The binder covers a surface of a PqqD family protein from Eubacteriales made up of a turn between two strands, an extended loop and the adjoining helices. Acidic side chains lie along the strand and loop, while the helices present both nonpolar and basic ones.

Target sequence: MKANKDFILREIAGESILLPVGGTAQKMSGLIDLNESGTLLWKRLQEECTERELVEVLLQEYDVDEATAKADVEKFIVRMRENGLIIG

Starting antibody Fv: VH: QVQLQQSGPRLVRPSQTLSLTCAISGDSVTNTKSAWSWIRQSPSRGLEWLGRTYYSSSWYNYYAVSVKSRITVNPDTSRNQFTLQLNSVTPEDTALYYCARETHPSMIGYVFDYWGQGTLVTVSS VL: QSALTQPASVSGSPGQSITISCTGTSSDIGFGFFVSWYQQHPDKAPKVLLYDIDERASGVSSRFSGSKSGNTASLTISGLQAEDQADYHCSSRPSSHSWVFGGGTKLTVL

Modelled complex:
Amino acid sequence: MKANKDFILREIAGESILLPVGGTAQKMSGLIDLNESGTLLWKRLQEECTERELVEVLLQEYDVDEATAKADVEKFIVRMRENGLIIG
Amino acid sequence: QVQLQQSGPRLVRPSQTLSLTCAISGDSVTNTKSAWSWIRQSPSRGLEWLGRTYYSSSWYNYYAVSVKSRITVNPDTSRNQFTLQLNSVTPEDTALYYCARETHPSMIGYVFDYWGQGTLVTVSS
Amino acid sequence: QSALTQPASVSGSPGQSITISCTGTSSDIGFGFFVSWYQQHPDKAPKVLLYDIDERASGVSSRFSGSKSGNTASLTISGLQAEDQADYHCSSRPSSHSWVFGGGTKLTVL
């Protein structure tokens, strides 16, 4: 899976925001905020990766157990796919 | 463990400034993972978000369009509190005012997880 | 007027399940993950029930569940109890700069 290139990450007023670009910008009326961990996962998704690799990003950066990291990544992937932000 | 304690006058005259204070315990007004909001409630409009302040290397403020020209939300780091100022009030600003903490309990979720006790403010002559 | 539409009232009997709807637009409910639900008993501040559409806040009973389909979010309360009698508010964040609320739903437990 990887991030949809029609969205770019920008820091605006201290917030990490996904902005739609090109034709997608004309179709979308909302913006998506990412917290710190969501931003890390989005950066990893700039290249092809697996769900397990995303879990490893959280385990490396945070003092969190594997079950919690896995649940958080699964939720993130579902929400991102529902909004067309992840391809594959 | 987080508590928000409100204070301020309950009666304000038309054209004056409404000022409320929200004291924070169990968290810091400078916590970069939180934002600090004011929300009001009236029978005719229900809950209405007014504005927020938060710290991320700098202080940032956002205000609802309906009050943007009249509102200021200010942090006070020395007292660990934040304030609402609403200028030029009219009777339509009569409402129950709440402060609330906005937080990110998940990577992409936002929620008001702690609320103050509420302050009923009446704008009347 | 509220930006999100909720029924003004809903009623149910103890033990039943009820659902409260919250309808918005593709810019709020239909977009992203920013749906939360608050319970408010008389003369009390709102208390968070759900965030991120379907995640329960700490200490919230599993009888409360959430869902979203298109531009409509739903709060479901199963095994209805007398203490569930309260006002229920949905909210969404249509942009990084603002929040919107529903008009609220009064739940009566008969």

All structures here are model-generated, and every effect on binding is predicted from them rather than measured. Numbering is sequential along each chain and follows no antibody scheme. Binder residues are marked heavy-chain or light-chain, and each mutant is built on and compared with the baseline, the best design so far.

After light-chain F31M and S96R, predicted binding remains comparable. In CDR-L1, the phenylalanine lies against target M28, G30 and I32, whereas the flexible methionine meets target N83. In CDR-L3, arginine replaces a serine at the fringe of the interface and reaches target I12, I17 and L31. The gains and losses may offset each other, and neither swap is kept.

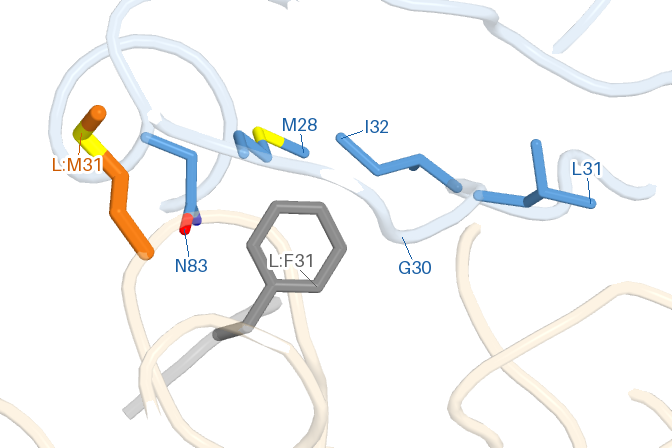
Light-chain F31M near target M28, G30, I32 and N83, with the old side chain gray, the new one orange and target residues blue. Only one of the repeated predictions is pictured each time, with dashes for its possible hydrogen bonds; the text counts only contacts that most of the models share.

With light-chain G32Q and I53W in place, modelled binding is weaker than for the baseline. The CDR-L1 glycine hydrogen-bonds through its backbone to target N83, and the CDR-L2 isoleucine only grazes target R79. Both swaps add bulk that may be hard to accommodate, but the mutant yields no reliable structure to show this. Both are dropped.

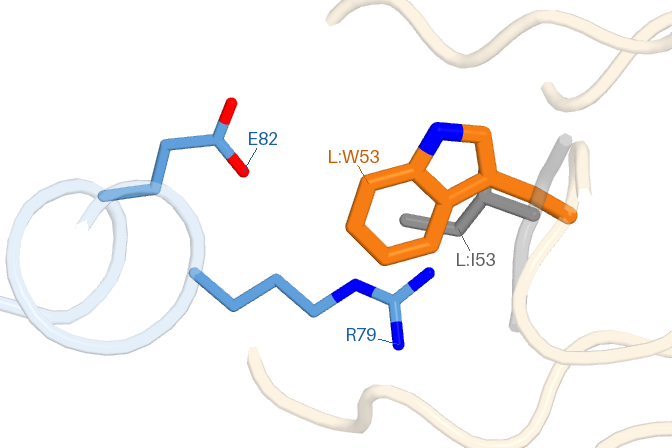
Light-chain I53W beside target R79 and E82.

Heavy-chain M107Q and light-chain E55Q render the binder less sticky toward the target in the prediction. The CDR-H3 methionine nestles among target residues including L41, L58 and F76, with its backbone bonded to target N35, while the CDR-L2 glutamate pairs with target K75. Glutamine would put a polar amide in the nonpolar pocket and remove the charge from the salt bridge. Either could be costly, though the mutant cannot be placed with confidence. The baseline stands.

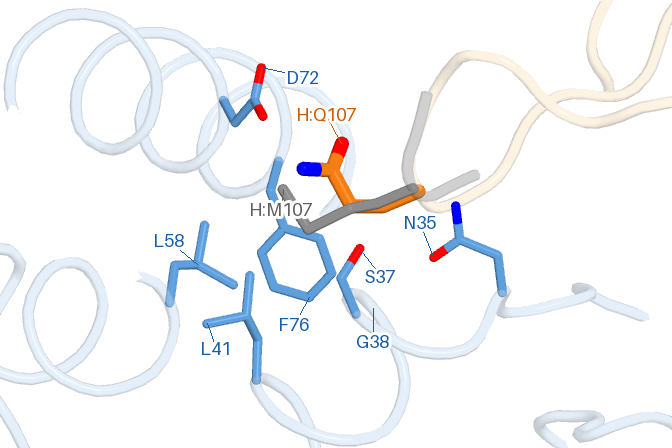
Heavy-chain M107Q among target N35, L41, L58 and F76.

In the mutant carrying heavy-chain Y60F and M107Y, computed recognition of the target is poorer. The first swap removes a hydroxyl from the CDR-H2 ring resting on target A13. The second replaces the pliable methionine with a rigid, polar-tipped ring that may fit the pocket badly. No dependable complex emerges, the two effects cannot be separated, and the pair is discarded.

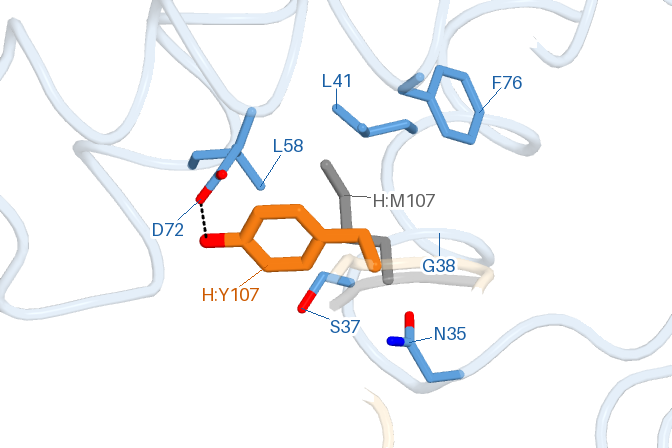
Heavy-chain M107Y among target G38, L41, L58 and F76.

Predicted binding deteriorates after light-chain R93Q. This CDR-L3 arginine forms salt bridges with target E15 and D33, which neutral glutamine cannot do. Although the mutant's arrangement on the target is uncertain, the single swap suggests that this acidic patch favors a positive partner. Arginine stays.

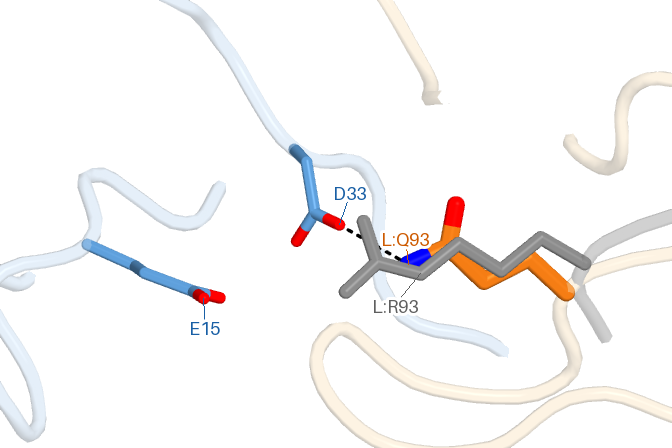
Light-chain R93Q with target E15 and D33.

With heavy-chain I108F and light-chain F34Y, binding is expected to be stronger than for the baseline. The CDR-H3 isoleucine touches target F76 and R79; phenylalanine keeps both and adds target L34 and M80, apparently filling this largely nonpolar surface more completely. In CDR-L1, tyrosine turns a marginal contact into packing against target I32 and D33, with a hydrogen bond to the latter's backbone. Light-chain D52 also gains a salt bridge to target R79. Both swaps enter the baseline.

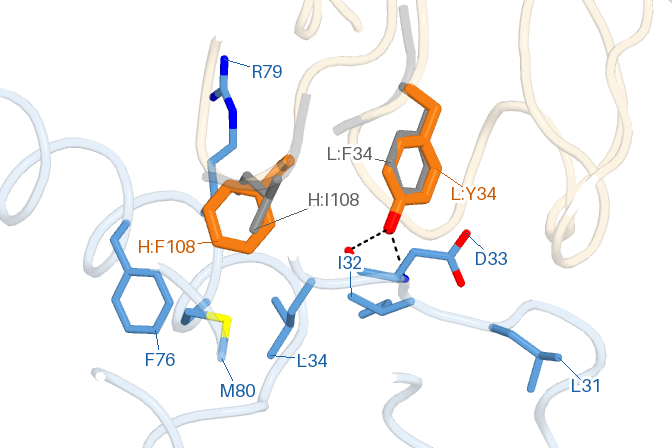
Heavy-chain I108F and light-chain F34Y with target I32, D33, L34, F76, R79 and M80.

Light-chain F33I lowers the binder's predicted hold on the target. The CDR-L1 ring spans target I32, R79 and N83, whereas isoleucine meets only target G30. Contacts shift elsewhere too: light-chain Y34 gains a hydrogen bond to target N83, but heavy-chain Y54 loses its bond to target E15. A broad ring probably bridges loop and helix better than a short branched side chain, and phenylalanine is retained.

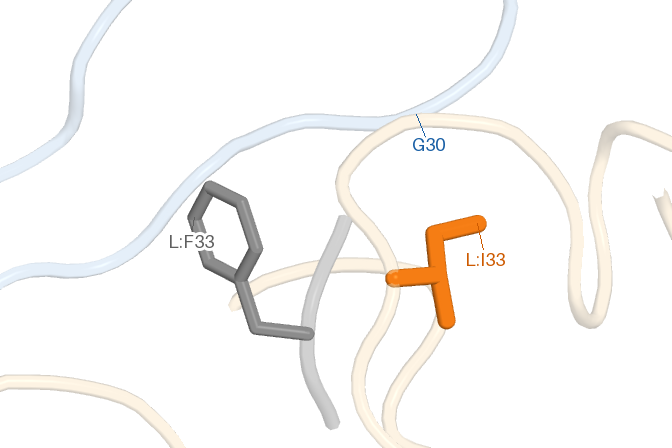
Light-chain F33I near target G30, with the old binder laid onto the new pose.

In the light-chain Y34F mutant, modelled recognition is essentially intact. The restored phenylalanine still lies against target I32 and D33 and loses only the hydrogen bond to the target backbone. The hydroxyl thus seems dispensable, which points to heavy-chain I108F as the main source of the earlier gain. The baseline keeps tyrosine.

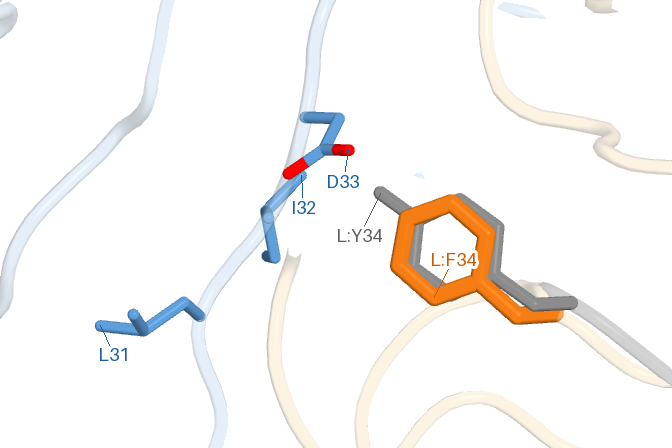
Light-chain Y34F beside target L31, I32 and D33.

Computed binding improves after heavy-chain Y110K. The CDR-H3 tyrosine rests against target D33; lysine preserves that contact and adds salt bridges to target E15 and D33. Light-chain Y34 gains a hydrogen bond to the backbone of target I32. The extra positive charge at the acidic patch appears to outweigh a newly close approach of heavy-chain E102 to the like-charged target E15. Lysine is carried forward.

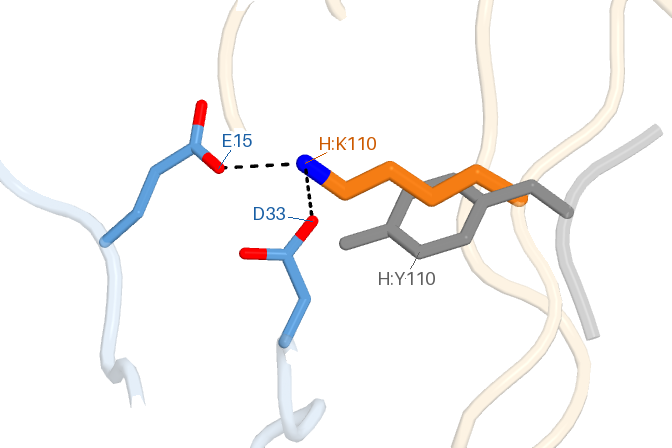
Heavy-chain Y110K with target E15 and D33.

With light-chain D52Y and E55D in CDR-L2, predicted binding is weaker than for the baseline. Tyrosine leans on target R79 but gives up the aspartate's salt bridges to target K75 and R79, along with a backbone hydrogen bond. The shortened acid at light-chain 55 pairs with both basic residues, while light-chain D54 loses its bridge to target K75. Reduced negative charge opposite this basic helix is a plausible cause, and neither swap is adopted.

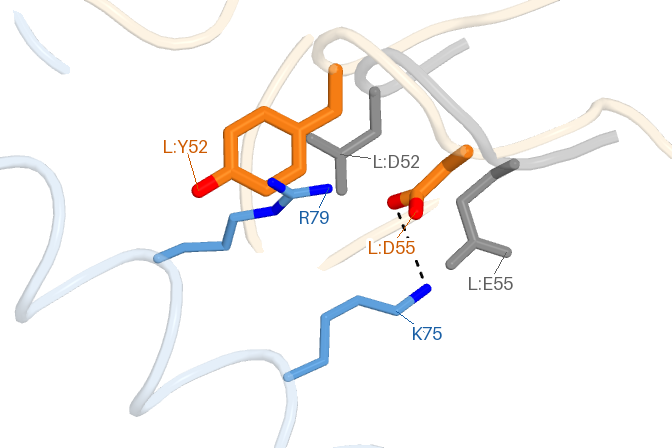
Light-chain D52Y and E55D with target K75 and R79.

Heavy-chain H104F and light-chain G32P make the binder stickier toward the target, as modelled. In CDR-H3, phenylalanine lies along target D33, L34 and N35 just as histidine does, with the same backbone hydrogen bond. Neither glycine nor proline holds a steady target contact here, although elsewhere heavy-chain K33 gains a salt bridge to target E36. Contacts at the swapped sites do not explain the gain; a more hydrophobic ring or a stiffer CDR-L1 might contribute. Both swaps join the baseline.

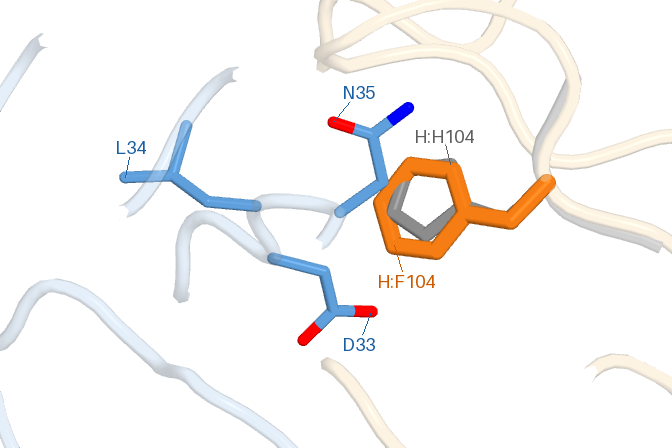
Heavy-chain H104F alongside target D33, L34 and N35.

In the mutant with heavy-chain S56N and light-chain F31L, predicted recognition is better. The CDR-H2 serine scarcely reaches the target's turn, whereas the longer asparagine settles against target G14 and hydrogen-bonds to its backbone. Leucine trades the phenylalanine's contacts with target M28, I32 and N83 for target G30. Light-chain S96 gains a hydrogen bond to target D33, and heavy-chain Y54 exchanges its bond to the backbone of target A13 for packing on target G14. The pair is kept.

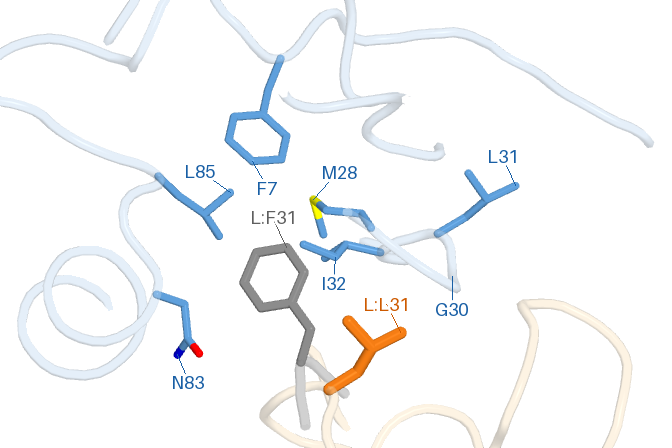
Light-chain F31L near target M28, G30, I32 and N83.

Modelled binding deteriorates after the reversal heavy-chain N56S. Serine loses the hydrogen bond and merely brushes target G14, and light-chain H97 loses its bond to target E15. This supports a contribution from asparagine itself, probably because its amide can reach the exposed backbone of the turn. Asparagine remains.

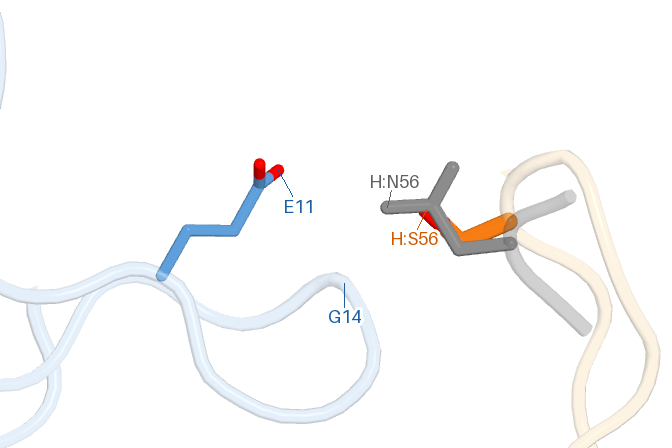
Heavy-chain N56S with target E11 and G14.

With heavy-chain Y54M and light-chain P32S in place, computed binding is far weaker than for the baseline. Methionine touches target G14 and E15 as the CDR-H2 tyrosine does, but serine loses the contact that proline now makes with target N83. Light-chain L31 leaves target G30, and light-chain Y34 and S96 lose hydrogen bonds to the same target loop. These scattered losses suggest a loosened interface, though neither swap can be singled out. Both are rejected.

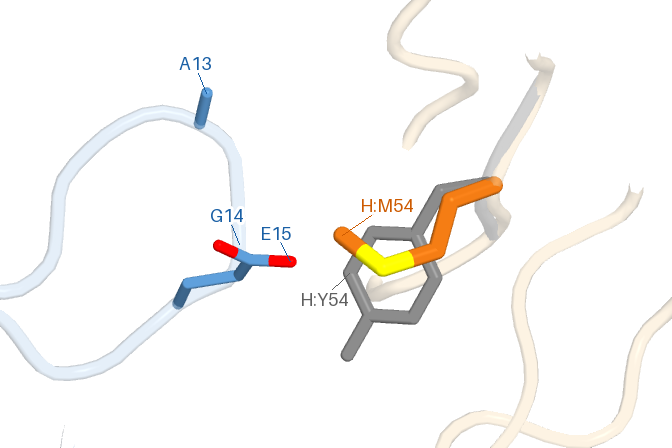
Heavy-chain Y54M beside target A13, G14 and E15.

Heavy-chain F104S and light-chain D52F leave the binder with less predicted grip on the target. Serine only skims target N35, abandoning the ring's packing along the loop. The new light-chain phenylalanine rests on target R79 without the aspartate's salt bridge or backbone hydrogen bond. Some contacts form elsewhere, but heavy-chain F108 parts from target L34 and heavy-chain K110 loses its bridge to target D33. Lost packing and lost charge pairing may both matter, and the baseline is unchanged.

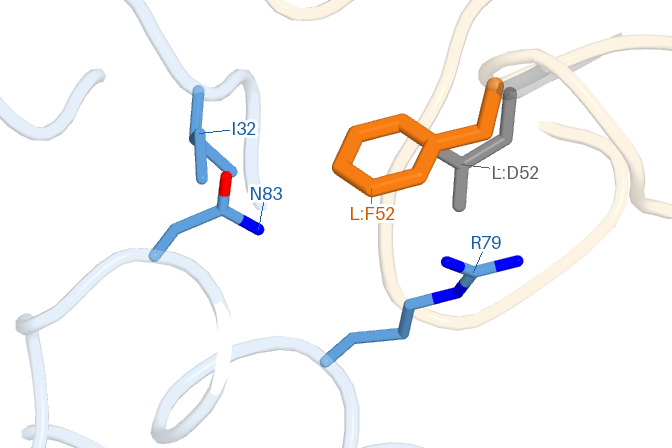
Light-chain D52F near target I32, R79 and N83, with the old binder laid onto the new pose.

The best design overall carries heavy-chain S56N, H104F, I108F and Y110K with light-chain F31L, G32P and F34Y. It is predicted to bind far better than the starting Fv, with moderate confidence in the modelled interface.

Final sequence: VH: QVQLQQSGPRLVRPSQTLSLTCAISGDSVTNTKSAWSWIRQSPSRGLEWLGRTYYNSSWYNYYAVSVKSRITVNPDTSRNQFTLQLNSVTPEDTALYYCARETFPSMFGKVFDYWGQGTLVTVSS VL: QSALTQPASVSGSPGQSITISCTGTSSDIGLPFYVSWYQQHPDKAPKVLLYDIDERASGVSSRFSGSKSGNTASLTISGLQAEDQADYHCSSRPSSHSWVFGGGTKLTVL

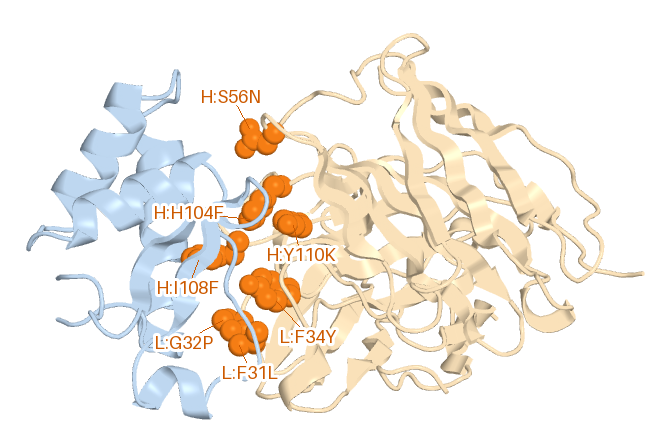
The final complex, with the target pale blue, the binder pale orange and side chains that differ from the start as orange spheres.

Against this target, the predictions favor a nonpolar CDR-H3 core: methionine at heavy-chain 107 in the pocket formed by target L41, L58 and F76, and phenylalanine at heavy-chain 108 against target L34, F76 and M80. Around it they favor matched charges, with heavy-chain K110 and light-chain R93 facing the acidic patch of target E15 and D33, and acids at light-chain 52, 54 and 55 facing target K75 and R79. An aromatic ring suits light-chain 33, and an amide at heavy-chain 56 suits the backbone of target G14, while the hydroxyl at light-chain 34 appears optional. Heavy-chain Y54 and F104 and light-chain P32 are worth retaining, although their support, like that for the methionine and the CDR-L2 acids tested, comes only from paired swaps. The predictions disfavor removing the matched charges, placing polar or bulky groups in the methionine pocket, and shrinking the side chains at light-chain 33 and heavy-chain 56.